Nanobody design against a fungal N-terminal domain-containing protein

The site posed a problem of mixed chemistry. On a mostly helical surface, a phenylalanine and an isoleucine lay among acidic and small polar side chains, so a binder had to cover hydrophobic carbon without leaving the neighbouring charges buried and unpaired. The target was a fungal N-terminal domain-containing protein from leotiomyceta, possibly a single domain of it, and the binder was a nanobody (VHH).

Target sequence: MQQTPNVDDANEAQAIADAFRDFVRVHQVLLNILIGKAGLFQTVPFIGAPIAAVLRQVENIVDTIAFGLIDRVQSQATELTNQAQSLSMTLKTTIDSYDGMNMRKRAISFKS

Starting nanobody: EVQLVESGGGLVQAGGSLRLSCVASGIDISQSTMAWYRQPPGNERDWVATIIPDKTIGADSVKGRFTVSRDNAKNTLYLQMNSLEPEDTATYYCWDWKKSIWGQGTLVTVSS

Residues were numbered sequentially along each chain, not by an antibody scheme. Nothing was measured at the bench: all structures were computed, and each effect was judged from the modelled interface.

In the starting model, the binder's T33, T50, I52, I57 and W97 surrounded target F67. Framework residue W47 lay against target I70, A77 and T81, and binder K55 formed a salt bridge with target D71. This design served as the current lead until a mutant improved on it.

Mutant 1. The swap I52->W, in CDR2, gave lower predicted affinity. The isoleucine had rested against target F67, whereas the tryptophan mutant could not be placed on the target with confidence. An indole may have been too bulky for a spot shared with several other side chains. The starting design was kept.

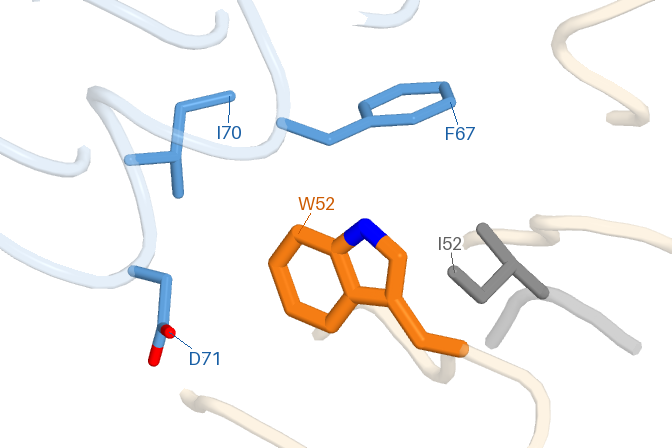
I52->W beside target F67, I70 and D71, with the old side chain in gray, the new one in orange and target residues in blue. Throughout, dashed lines are the polar contacts of just the one model drawn; the text counts only contacts that most of the models share.

Mutant 2. With T50->F and G58->Y together in CDR2, predicted binding was stronger. T50 had reached only target F67, but F50 also covered I70 and T81, plausibly because a phenyl ring could span more of that nonpolar patch. G58 had made no lasting contact, while Y58 hydrogen-bonded through its backbone to target Q74, which binder W47 and D60 now also touched. W47 and W97 lost target T81, and W95 lost M89. Neither swap could be credited separately, and both passed into the current lead.

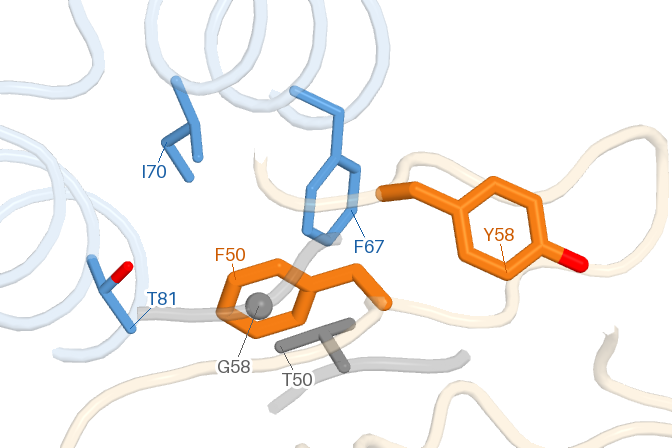
The T50->F and G58->Y mutant, shown with target F67, I70 and T81.

Mutant 3. Predicted affinity was far lower after I57->F in CDR2. I57 had fitted against target F67 and D71, and with phenylalanine no reliable binding mode emerged. The swap preserved hydrophobicity, which suggested that shape or size mattered here. It was dropped.

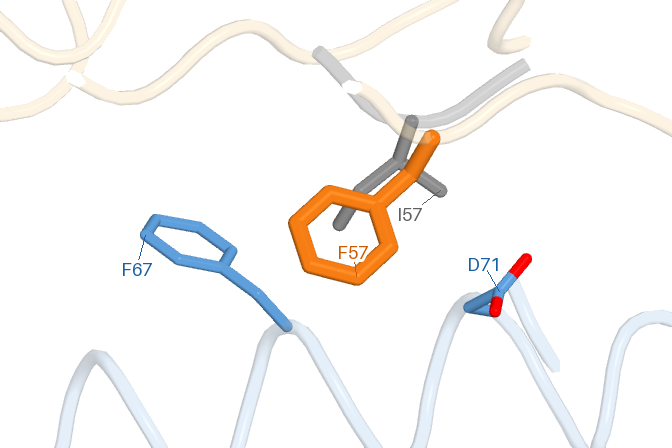
I57->F near target F67 and D71.

Mutant 4. K98->R, in CDR3, made predicted binding stronger. The lysine had formed a salt bridge with target E59. The arginine lay along E59, bridged both E59 and D63, and hydrogen-bonded to S88, while binder W97 gained a hydrogen bond to D63. The broad guanidinium group, with its several donors, probably served two carboxylates better than a single amine could. R98 joined F50 and Y58 in the current lead.

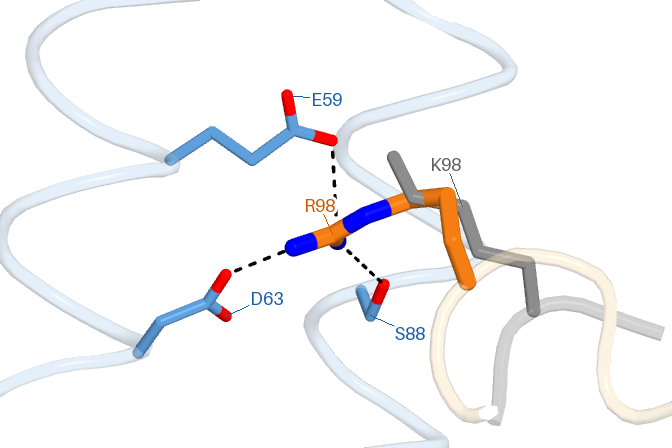
K98->R with target E59, D63 and S88.

Mutant 5. The CDR2 pair F50->R and I57->V left predicted binding far weaker. F50 had covered target F67, I70 and T81, and I57 had met F67 and D71, but the mutant's placement was too uncertain to assign contacts. A charge on the nonpolar patch could have been costly, as could a shorter side chain at 57. The two effects were not separable, and neither swap was kept.

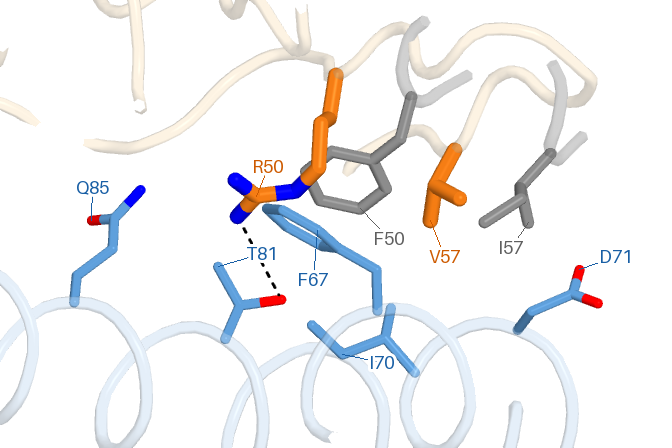
F50->R and I57->V among target F67, I70, D71, T81 and Q85.

Mutant 6. I52->W, now made in the lead carrying F50, Y58 and R98, gave much lower predicted affinity. This time W52 was modelled against target F67, just as isoleucine had been, so the contacts did not explain the loss. Crowding remained a possible reading of both tryptophan results. I52 stayed.

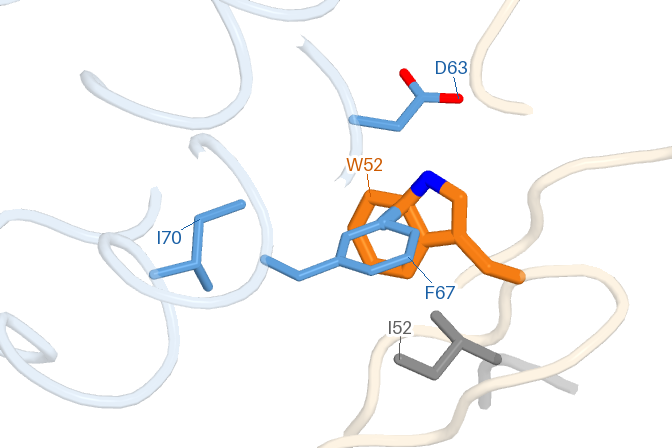
I52->W alongside target D63, F67 and I70.

Mutant 7. When R98->V and S100->Q were combined in CDR3, predicted binding was much weaker. R98 had engaged target E59, D63 and S88, whereas S100 had only grazed Q85. The mutant had no dependable docked position. Valine could not pair with the acids, a likely cost, although a contribution from Q100 could not be excluded. Both swaps were discarded.

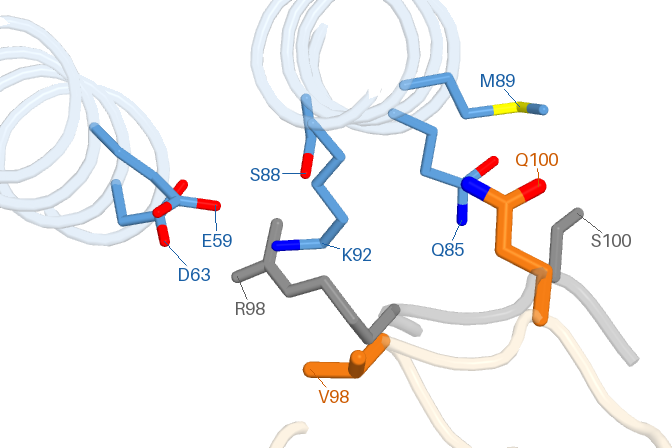
R98->V and S100->Q with target E59, D63, Q85, S88, M89 and K92.

Mutant 8. M34->L in CDR1, together with I57->F in CDR2, lowered predicted affinity. Neither methionine nor leucine at 34 made consistent contact with the target, and F57 met the same target residues as isoleucine, F67 and D71. The contacts offered no explanation, though the direction agreed with mutant 3. The current lead was unchanged.

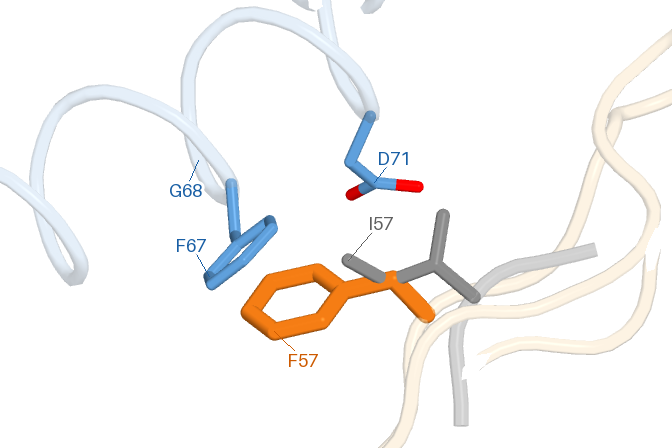
I57->F next to target F67, G68 and D71.

Mutant 9. Far weaker predicted binding followed I57->S. In place of isoleucine's contacts with target F67 and D71, the model gave no trustworthy arrangement of the two chains. A small polar side chain presumably left the edge of F67 poorly covered, so reducing bulk was no remedy at this position. The swap was not retained.

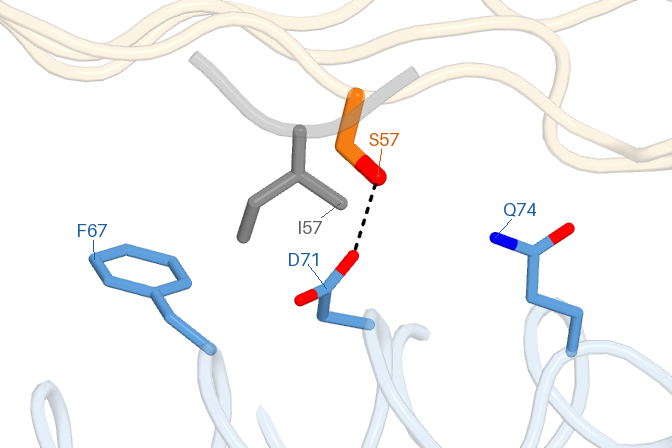
I57->S with target F67, D71 and Q74.

Mutant 10. For W97->K in CDR3, predicted affinity was lower. The tryptophan had lain against target F67, A84 and Q85 and hydrogen-bonded to D63. The lysine still touched F67, kept the backbone hydrogen bond to Q85, and added salt bridges to E59 and D63 and a hydrogen bond to S88, but it gave up contact with A84.

Binder T33 and K63 gained polar contacts too. However, R98 lost its bonds to target D63 and S88 and came close to the like-charged target R56. The lysine seemed to compete with R98 for the same partners while giving up the indole's broad surface. W97 was kept.

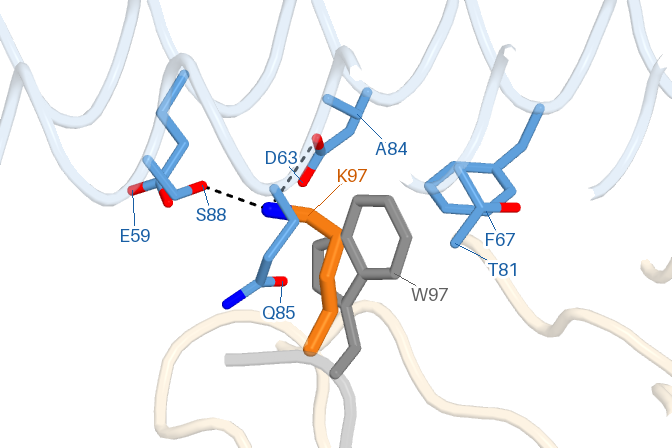
W97->K amid target E59, D63, F67, T81, A84, Q85 and S88.

Mutant 11. A59->G in CDR2 plus R98->E in CDR3 produced far lower predicted affinity. Binder A59 had only brushed target Q74, while R98 had paired with target E59 and D63. No convincing complex was obtained. A carboxylate facing two others would be expected to repel them, though added flexibility from glycine could also have contributed. Neither swap went forward.

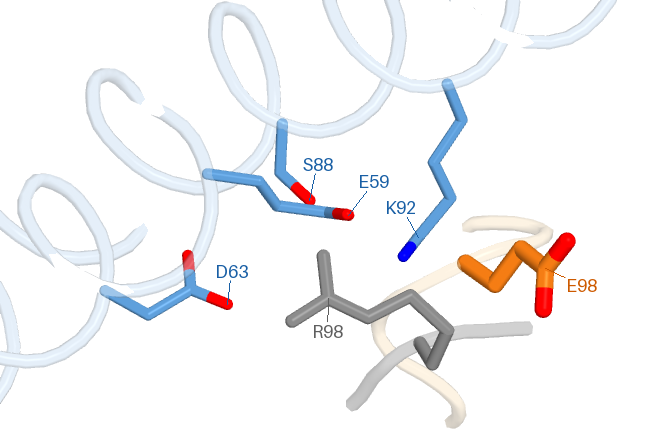
R98->E with target E59, D63, S88 and K92.

Mutant 12. I57->F, made alone in the current lead, left predicted binding far weaker. F57 still met target F67 and D71, but binder W97 lost its hydrogen bond to D63 and picked up contact with S88, hinting at a shift across the interface. The loss was larger than in mutant 8, which also carried M34->L, for reasons that were unclear. I57 remained.

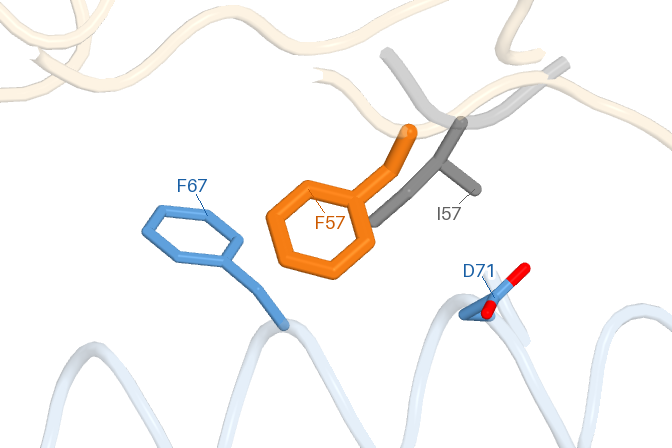
I57->F beside target F67 and D71.

Mutant 13. Predicted affinity was much lower with R98->Q. The salt bridges to target E59 and D63 and the hydrogen bond to S88 disappeared, and glutamine made only glancing contact with K92. This single swap suggested that a neutral amide, although polar, could not stand in for the long cation. It was set aside.

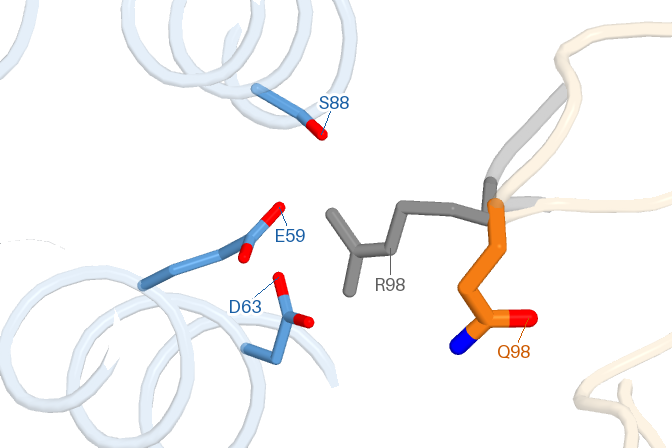
R98->Q with target E59, D63 and S88.

Mutant 14. R98->H gave weaker predicted binding. Histidine stayed against target E59 and hydrogen-bonded to E59 and D63, but formed no salt bridges and no bond to S88. Binder W97 gained contact with target T81 and lost its bond to D63. Keeping hydrogen bonds to the acids may have made this loss milder than glutamine's, but the current lead kept arginine.

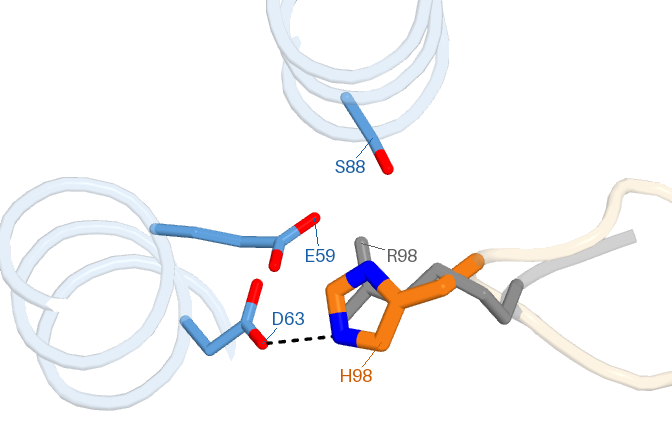
R98->H facing target E59, D63 and S88.

Mutant 15. With R98->Y, predicted affinity was lower. Tyrosine hydrogen-bonded to target D63 and lay against S88 and K92, leaving E59 behind. Binder W97 exchanged its hydrogen bond to D63 for one to S88. As with histidine, a neutral donor appeared to replace only part of what arginine supplied, and the swap was not adopted.

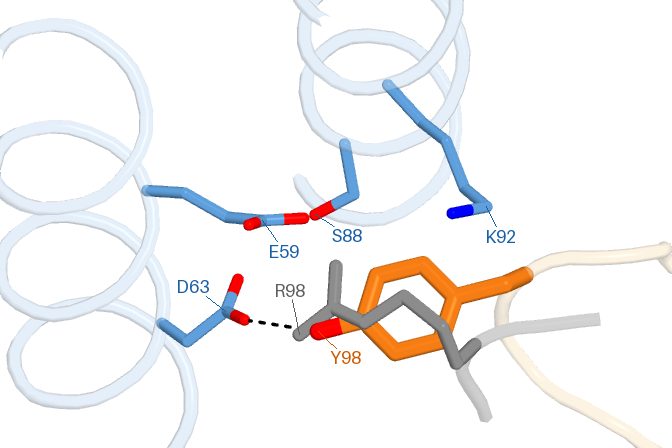
R98->Y with target E59, D63, S88 and K92.

Mutant 16. Predicted binding was weaker after I57->Y. Tyrosine contacted target F67 and D71, as isoleucine had, and binder W97 gained contact with S88. These contacts explained neither the loss nor why it was milder than with phenylalanine alone. A flat ring may simply have fitted less well than a branched aliphatic chain. I57 was retained.

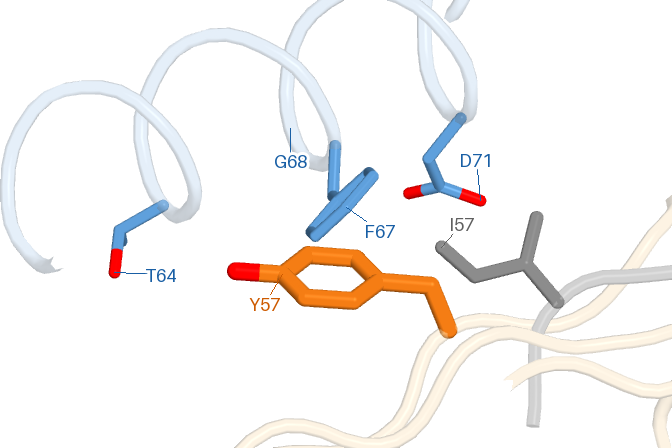
I57->Y near target T64, F67, G68 and D71.

Mutant 17. W95->L, in CDR3, gave far higher predicted affinity. The tryptophan had pressed against target T81 and Q85, whereas leucine only skimmed Q85. Elsewhere, framework residues D46 and W47 gained contact with target T78 and T81 respectively, and binder K55 regained its salt bridge to D71. W97's backbone bond to Q85 and R98's bond to S88 were lost. Removing the bulky indole may have let the framework settle closer to the helix. This mutant became the current lead.

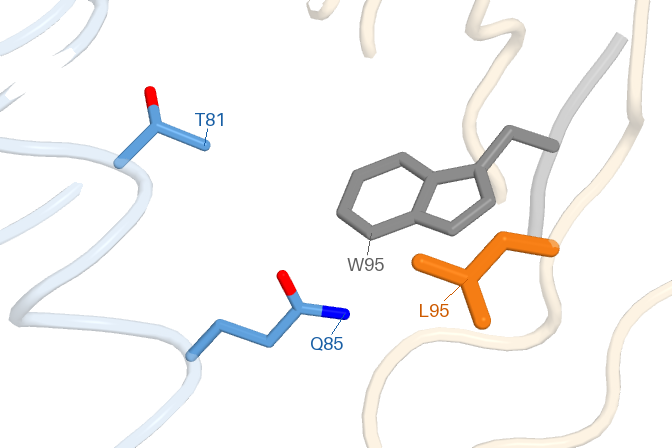
W95->L with target T81 and Q85.

Mutant 18. In the lead carrying L95, I57->F made predicted binding far weaker. F57 touched target F67 and D71, as isoleucine had. Binder D60, K63 and W97 gained polar contacts with target Q74, D71 and Q85 respectively, but D46 lost T78 and W47 lost T81. The ring may have tilted the nanobody away from the fit reached with L95. The swap was dropped.

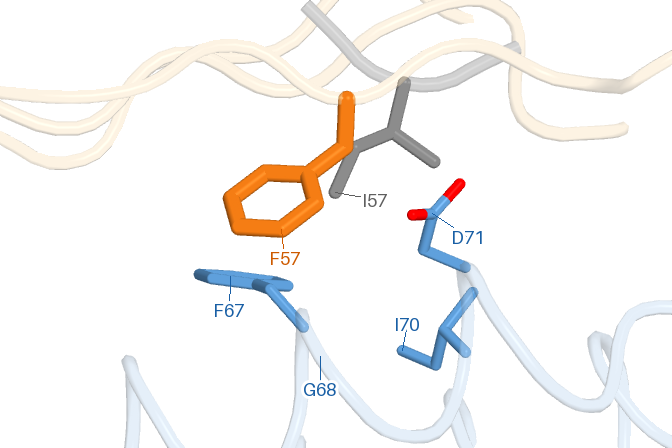
I57->F with target F67, G68, I70 and D71.

The best design overall was mutant 17, carrying T50->F, G58->Y, W95->L and K98->R. Its interface was modelled with confidence, and its predicted affinity was far higher than that of the starting nanobody.

Final nanobody: EVQLVESGGGLVQAGGSLRLSCVASGIDISQSTMAWYRQPPGNERDWVAFIIPDKTIYADSVKGRFTVSRDNAKNTLYLQMNSLEPEDTATYYCLDWRKSIWGQGTLVTVSS

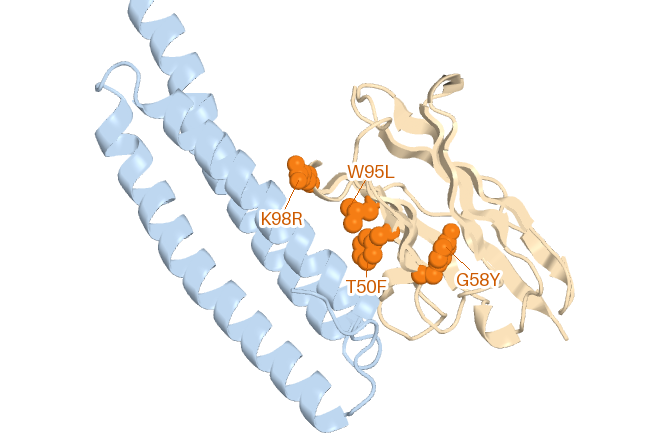
The whole final complex, with the target in pale blue, the binder in pale orange and side chains that differ from the start as orange spheres.

The predictions favored a close hydrophobic collar around target F67, made of binder T33, F50, I52, I57 and W97, with F50 and W47 extending over target I70 and T81. Isoleucine was preferred to every alternative tried at 52 and 57. The target's E59 and D63 were best met by arginine at binder position 98, beside a tryptophan at 97. Around the rim, binder K55 paired with target D71, the backbones of Y58 and D60 bonded to Q74, and D46 bonded to T78. At 95, leucine was favored over tryptophan despite touching the target less.

The predictions argued against tryptophan at 52, aromatic rings or serine at 57, lysine at 97, and neutral residues at 98. Arginine at 50, valine at 57 and glutamate at 98 also appeared unfavorable, although each was seen only alongside another swap.